# A minibinder interface on a DinB-like protein

A helical histidine, able both to hydrogen bond and to offer a flat packing surface, marks this site on a DinB-like domain-containing protein from Phycisphaerae. The binder is an 87-residue minibinder. All structures and binding effects described here come from computation rather than measurement.

Target sequence: MNERELIQKWWGEAWSEGLWAAAWSKSLEGLSPQQAAWAPPSAPGVDTKPGDRHSIWQIVLHMVFWRESWLKRVAGGGRHTDEEYARLNFPDILIASEAAWEHDRRRFKETQDRVGAAFADGKTDHSAIMYLLPHDCYHFGQINYLRAMQGLRPIE

Starting binder: SERFRGDFEEILAMFEELAALAAEDPDSEAAKEIKERIKQRLKELVREKGATLEEVQEFIDEAVANTDDETLITQMYEVFREFARRQ

Predicted structure:
């Protein structure tokens, strides 16, 4: 199995089977918009800045942003400016409605499929986007921990 | 709401123009220009005409409910988030 085939395999399995952890699709199940938008407070007696901690929803949009940014680059597009990255990296969740959460989950799933297709395409430089896999594994660790903090059914 | 229906209809038309541009390139100068115009119009509604953020949110939710265009939906949520952050 070559590098492309391995990364393609793991990308698909991360979503549907899990890579020794819960499948990514399972980690987003059963969340209300309010649970997805919840960000943890500081520990008791500890003051930290607003925005030092992100919600599950912000992390999902963060992963969408980086997936889309790299897909654009490997298709010959330019990169975002530093101002655009700062603004879009972890957007504020202001509308915590069912429709907004459902849309962003669909958008995330669509980027899952697009990145998978890019790995499958023999003409795409997979080395340019392969870091999306460990990057998103890291973030699903955060997502699963945020679920646990809310008393939701733990997903490893 | 009925209070700003005409204004929201104009804003929806601008969102539709933005979606068409964004389907080709969301980072084009034309797309960025319309995005800023929409944010300015929403700012005027809130700061000068007395619309509430809740009324703007209701407009966004209603517009989303009446379309299957995923690009339009994405642009409406992204622009609203950027607009509301500056309020």
């Amino acid at each position: 199995m070559n590098e492309r085939e391995l990364i393609q395999k793991w990308w698909g399995e991360a979503w549907s089977e899990g890579l020794w952890a819960a499948a990514w699709s399972k980690s987003l199940e059963g969340l209300s918009p309010q649970q997805a938008a919840w960000a943890p407070p500081s520990a008791p007696g500890v003051d930290t800045k607003p925005g030092d901690r992100h919600s599950i929803w912000q992390i999902v949009l963060h992963m969408v942003f980086w997936r889309e940014s790299w897909l654009k680059r490997v298709a010959g597009g330019g990169r975002h400016t530093d101002e655009e990255y700062a603004r879009l990296n972890f957007p504020d969740i202001l509308i915590a409605s069912e429709a907004a959460w459902e849309h962003d989950r669909r958008r995330f799933k669509e980027t899952q499929d697009r990145v998978g297709a890019a790995f499958a395409d023999g003409k795409t430089d997979h080395s340019a986007i392969m870091y999306l896999l460990p990057h998103d594994c890291y973030h699903f660790g955060q997502i699963n921990y945020l679920r646990a903090m809310q008393g939701l059914r733990p997903i490893e | 709401s009925e209070r700003f229906r005409g204004d929201f209809e104009e804003i929806l038309a601008m969102f539709e123009e933005l979606a068409a541009l964004a389907a080709e390139d969301p980072d084009s100068e034309a797309a960025k220009e319309i995005k800023e115009r929409i944010k300015q119009r929403l700012k005027e509604l809130v700061r000068e005409k007395g619309a509430t953020l809740e009324e703007v949110q209701e407009f966004i939710d209603e517009a989303v409910a009446n379309t299957d265009d995923e690009t339009l939906i994405t642009q409406m949520y992204e622009v609203f988030r950027e607009f509301a952050r500056r309020q």

Binder helix 4 runs past that histidine, His103, and also meets the target's Arg87, Asp104, Arg106 and Arg107. Helices 3 and 4 both reach a target loop bearing Leu94 and Ile95. Each design is made from, and compared with, the best so far, called the baseline.

## Helix 4 along the target surface

The first design carries E82M and is predicted to bind more weakly than the baseline. Binder Glu82 lies against target Arg87 and forms a salt bridge with it. The mutant cannot be placed reliably, but methionine has no charge to offer the arginine, which probably accounts for the loss.

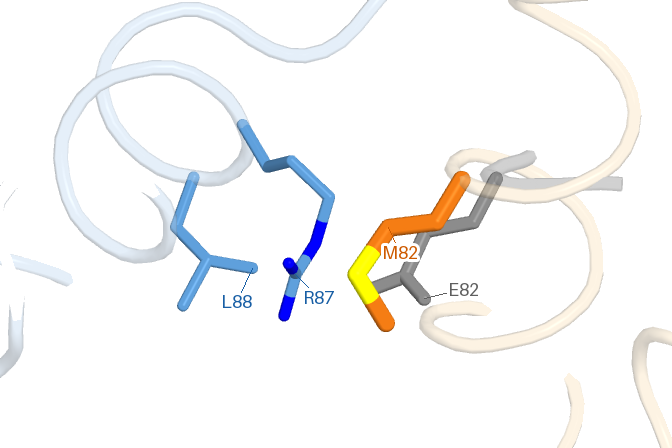
E82M near target Arg87 and Leu88, with the old side chain in gray, the new one in orange and target residues in blue. Dashes in these pictures mark polar contacts in a single prediction; the text counts only contacts that most of the models share.

For E78R, the computed effect on binding is unfavorable. Binder Glu78 pairs with target Arg107. The new geometry is uncertain, though reversing the charge would be expected to turn that attraction into repulsion.

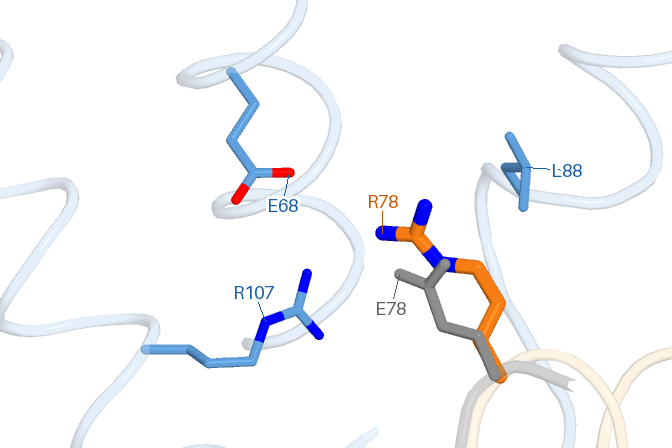
E78R with target Glu68, Leu88 and Arg107.

R85S seems binding-neutral in the prediction. Binder Arg85 rests on target Arg87 and hydrogen bonds to its backbone, whereas serine only grazes target Asp92 and Leu94. Binder Ile60 also loses contact with target Ile95. These interactions apparently contribute little on balance, and the baseline keeps Arg85.

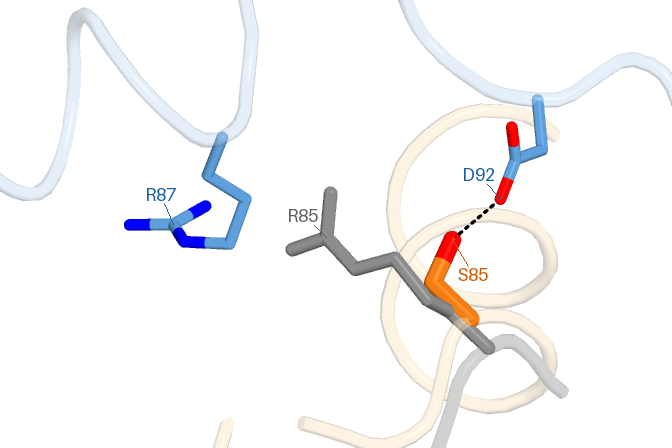
R85S with target Arg87 and Asp92.

With T74Y, the binder is modelled to bind less strongly than the baseline. Binder Thr74 hydrogen bonds to target His103, including through the backbone, and sits against target Arg107. No dependable structure emerges for tyrosine, whose ring may be too large to put a hydroxyl in the same place.

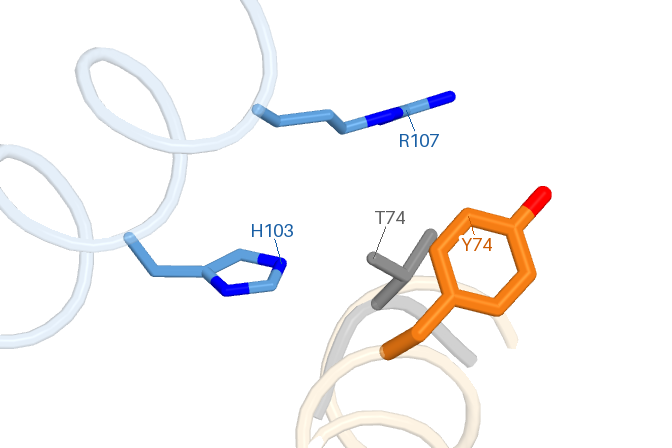
T74Y with target His103 and Arg107.

At the same position, T74L has a strongly unfavorable predicted effect. Its contacts are likewise unresolved, but a leucine side chain cannot hydrogen bond to target His103. Together, the two mutations suggest that this position needs a small polar residue.

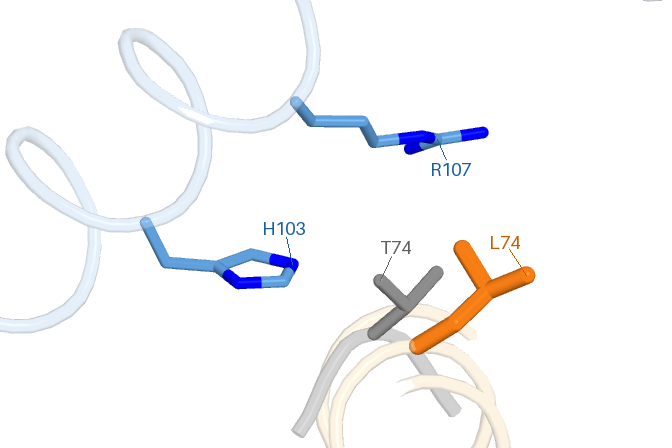
T74L beside target His103 and Arg107.

A84I seems to hurt computed binding severely. The methyl group of binder Ala84 meets target Leu94, and the mutant has no trustworthy placement. Although isoleucine suits a leucine neighbor chemically, there may be too little room for it. The starting binder remains the baseline.

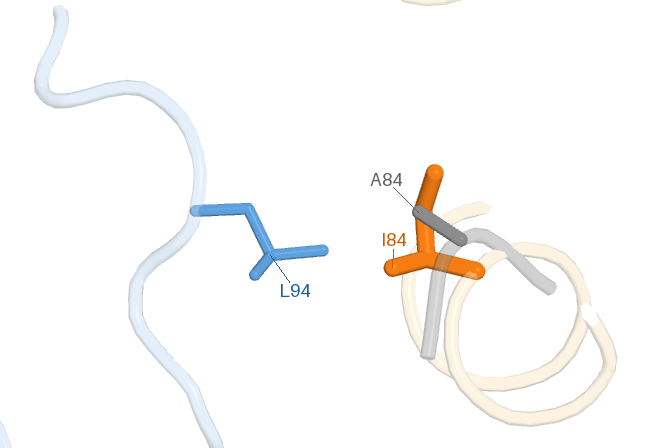
A84I with target Leu94.

## Around the target's Ile95

The design with Q57L, on helix 3, is predicted to bind more strongly and becomes the baseline. Both glutamine and leucine contact target Ile95, but leucine's nonpolar surface is plausibly the better match. Elsewhere, binder Asp61 gains a hydrogen bond to target Ser97 and binder Tyr77 reaches target Ala99, while binder Ile60, Tyr77 and Phe80 lose their packing against Ile95. This wider rearrangement may also contribute.

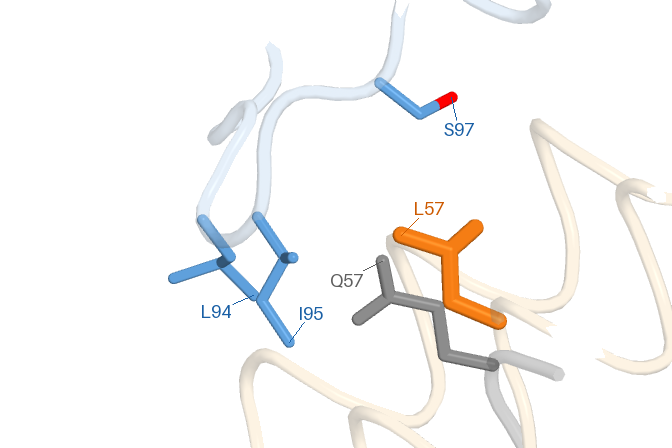
Q57L with target Leu94, Ile95 and Ser97.

The modelled effect of F80Y, on helix 4, is unfavorable for binding. Either ring only brushes target Ile95, and binder Thr74 gains a backbone hydrogen bond to target His103. These contacts do not explain the decline, and Phe80 stays.

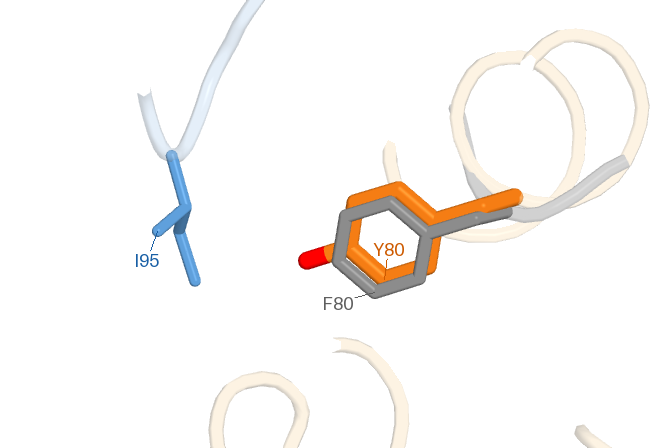
F80Y with target Ile95.

## A binder loop and the far end of helix 4

D27Y appears to leave predicted binding about the same. In a binder loop, Asp27 forms a salt bridge with target Lys72 but lies near the like charge of target Glu84. Tyrosine instead leans on target His80. Removing an attraction and a repulsion together may roughly cancel, and the mutation is not carried forward.

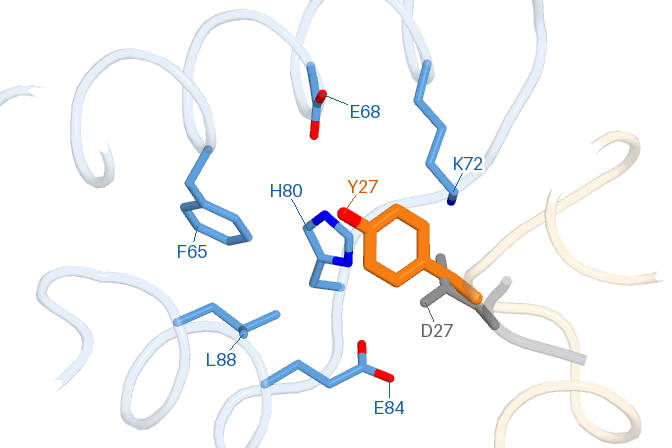
D27Y among target residues including Lys72, His80 and Glu84.

With A84L, the binder is expected to bind more weakly than the baseline. Binder Ala84 now makes only glancing contact with target Leu94, yet the longer side chain yields no reliable complex. As with isoleucine, added bulk is a plausible cause.

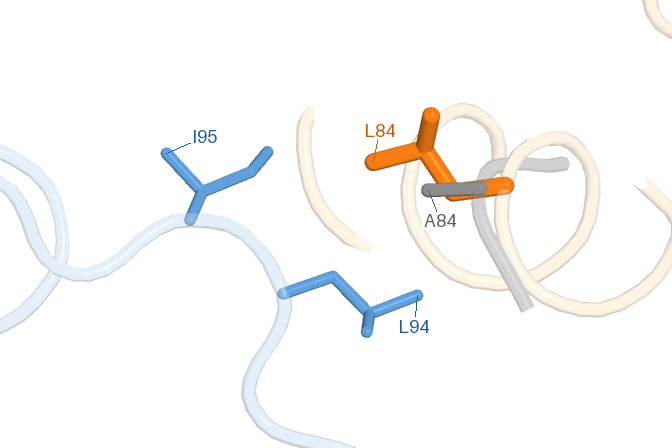
A84L with target Leu94 and Ile95.

## Packing against the target's Ile95 and His103

For L53A, on helix 3, the predicted effect is unfavorable. Binder Leu53 lies against target Ile95, whereas alanine makes no lasting target contact. A salt bridge present in this baseline, between binder Arg85 and target Asp92, also disappears. Leucine's reach probably helps seat the binder on this loop.

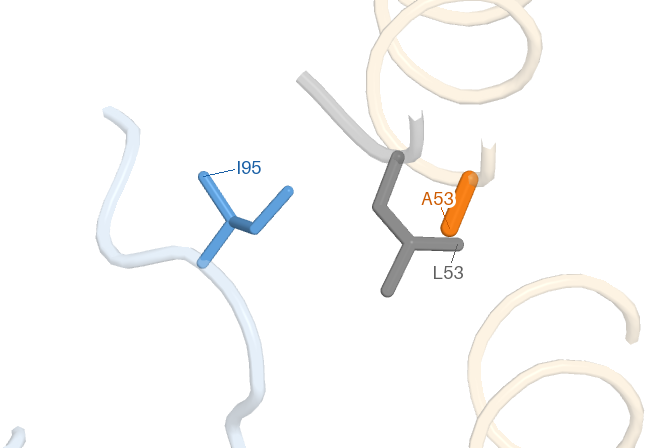
L53A with target Ile95.

I73A, on helix 4, seems to help binding in the model and joins Q57L in the baseline. Alanine contacts target His103 just as isoleucine does, while binder Tyr77 loses its contact with target Ala99 and its hydrogen bond to the backbone of target Ala100. The contacts alone do not explain the gain, although a smaller residue might accommodate the histidine more easily.

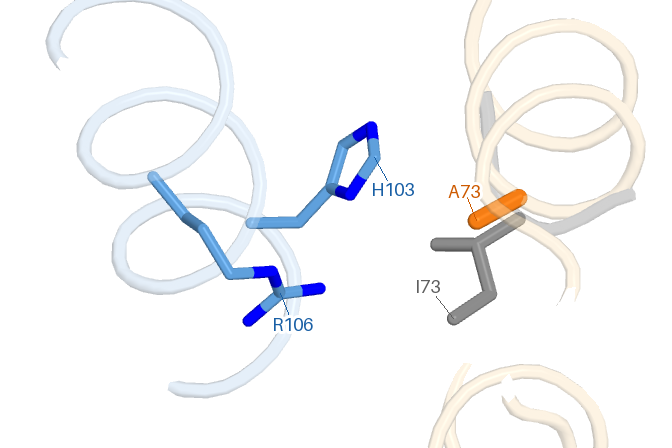
I73A with target His103 and Arg106.

The L53I design is computed to bind more weakly than this new baseline. Both isomers touch target Ile95, so no lost contact accounts for the difference. Taken with L53A, the result suggests that leucine's shape matters as well as its hydrophobicity.

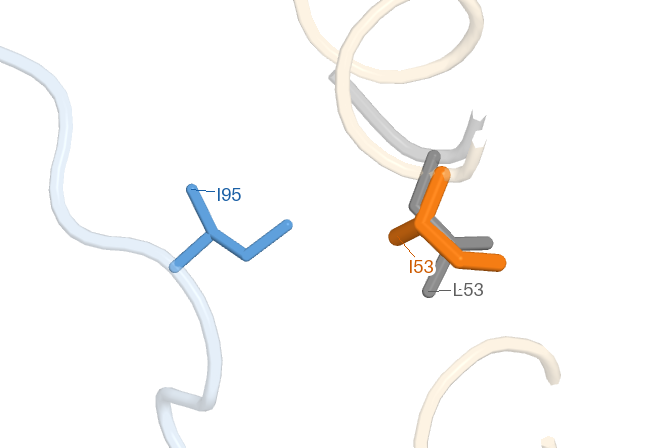
L53I beside target Ile95.

## From the target's Asp104 back to Ile95

R81T, on helix 4, is strongly unfavorable for predicted binding. Binder Arg81 forms a salt bridge with target Asp104. The mutant's arrangement is undetermined, but threonine is short and neutral, so loss of that pairing is a likely cause.

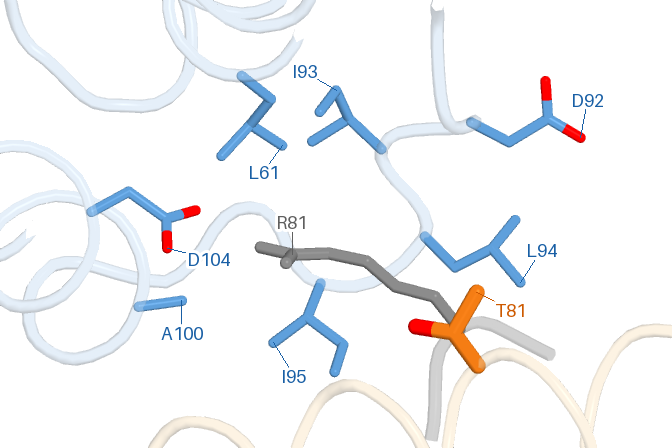
R81T among target residues including Leu94, Ile95, Ala100 and Asp104.

A65I, on helix 3, appears to improve modelled binding and enters the baseline. Binder Ala65 has no consistent target contact, while isoleucine reaches target Ala99. Binder Tyr77 also recovers its hydrogen bond to the backbone of target Ala100. The larger side chain presumably covers nonpolar surface that alanine cannot reach.

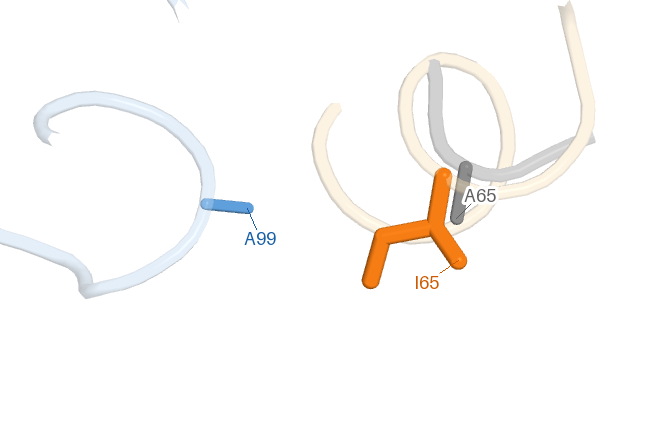
A65I with target Ala99.

With L57A, predicted binding is weaker than the baseline's. Alanine still touches target Ile95, and binder Ile60, Tyr77 and Phe80 regain packing there. However, binder Glu54 leaves Ile95, and binder Asp61 leaves target Ala99. The regained contacts apparently do not compensate, consistent with a preference for a sizeable nonpolar residue at binder position 57.

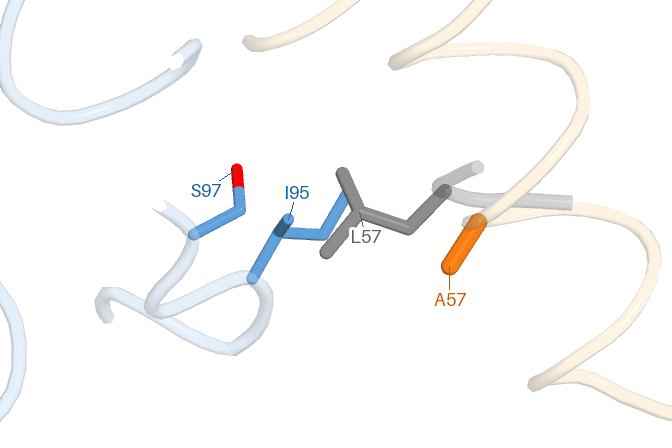
L57A with target Ile95 and Ser97.

## The whole interface

The best design combines Q57L, A65I and I73A. It is predicted to bind far better than the starting binder, and its interface is modelled with confidence.

Final binder: SERFRGDFEEILAMFEELAALAAEDPDSEAAKEIKERIKQRLKELVREKGATLEEVLEFIDEAVINTDDETLATQMYEVFREFARRQ

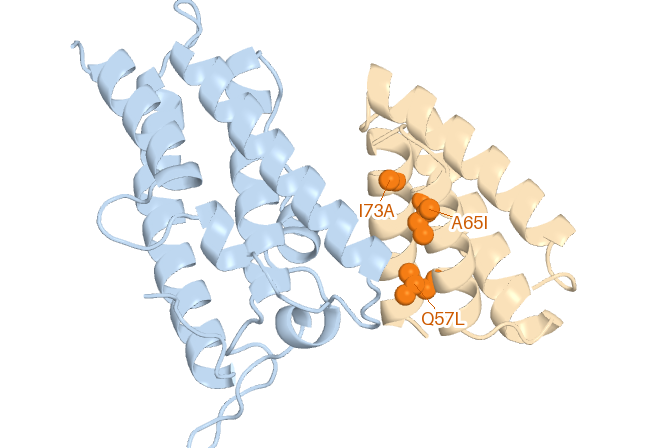
The final complex, with the target in pale blue, the binder in pale orange and side chains that differ from the start as orange spheres.

On binder helix 4, the predictions favor charges that complement the target: Glu78 for Arg107, Arg81 for Asp104 and Glu82 for Arg87. Beside target His103, they favor small residues, namely alanine at binder position 73 and a hydrogen-bonding threonine at 74. Binder Glu70 and Tyr77 also engage this histidine, though neither is tested by mutation.

On helix 3, the predictions favor well-fitted hydrophobic side chains: leucines at 53 and 57 against target Ile95, and isoleucine at 65 against target Ala99. Binder positions 27 and 85 tolerate the replacements tried. The changes to avoid, by these predictions, are removing or reversing the paired charges at binder positions 78, 81 and 82, adding bulk at 74 or 84, placing tyrosine at 80, shortening either leucine, and exchanging Leu53 for isoleucine.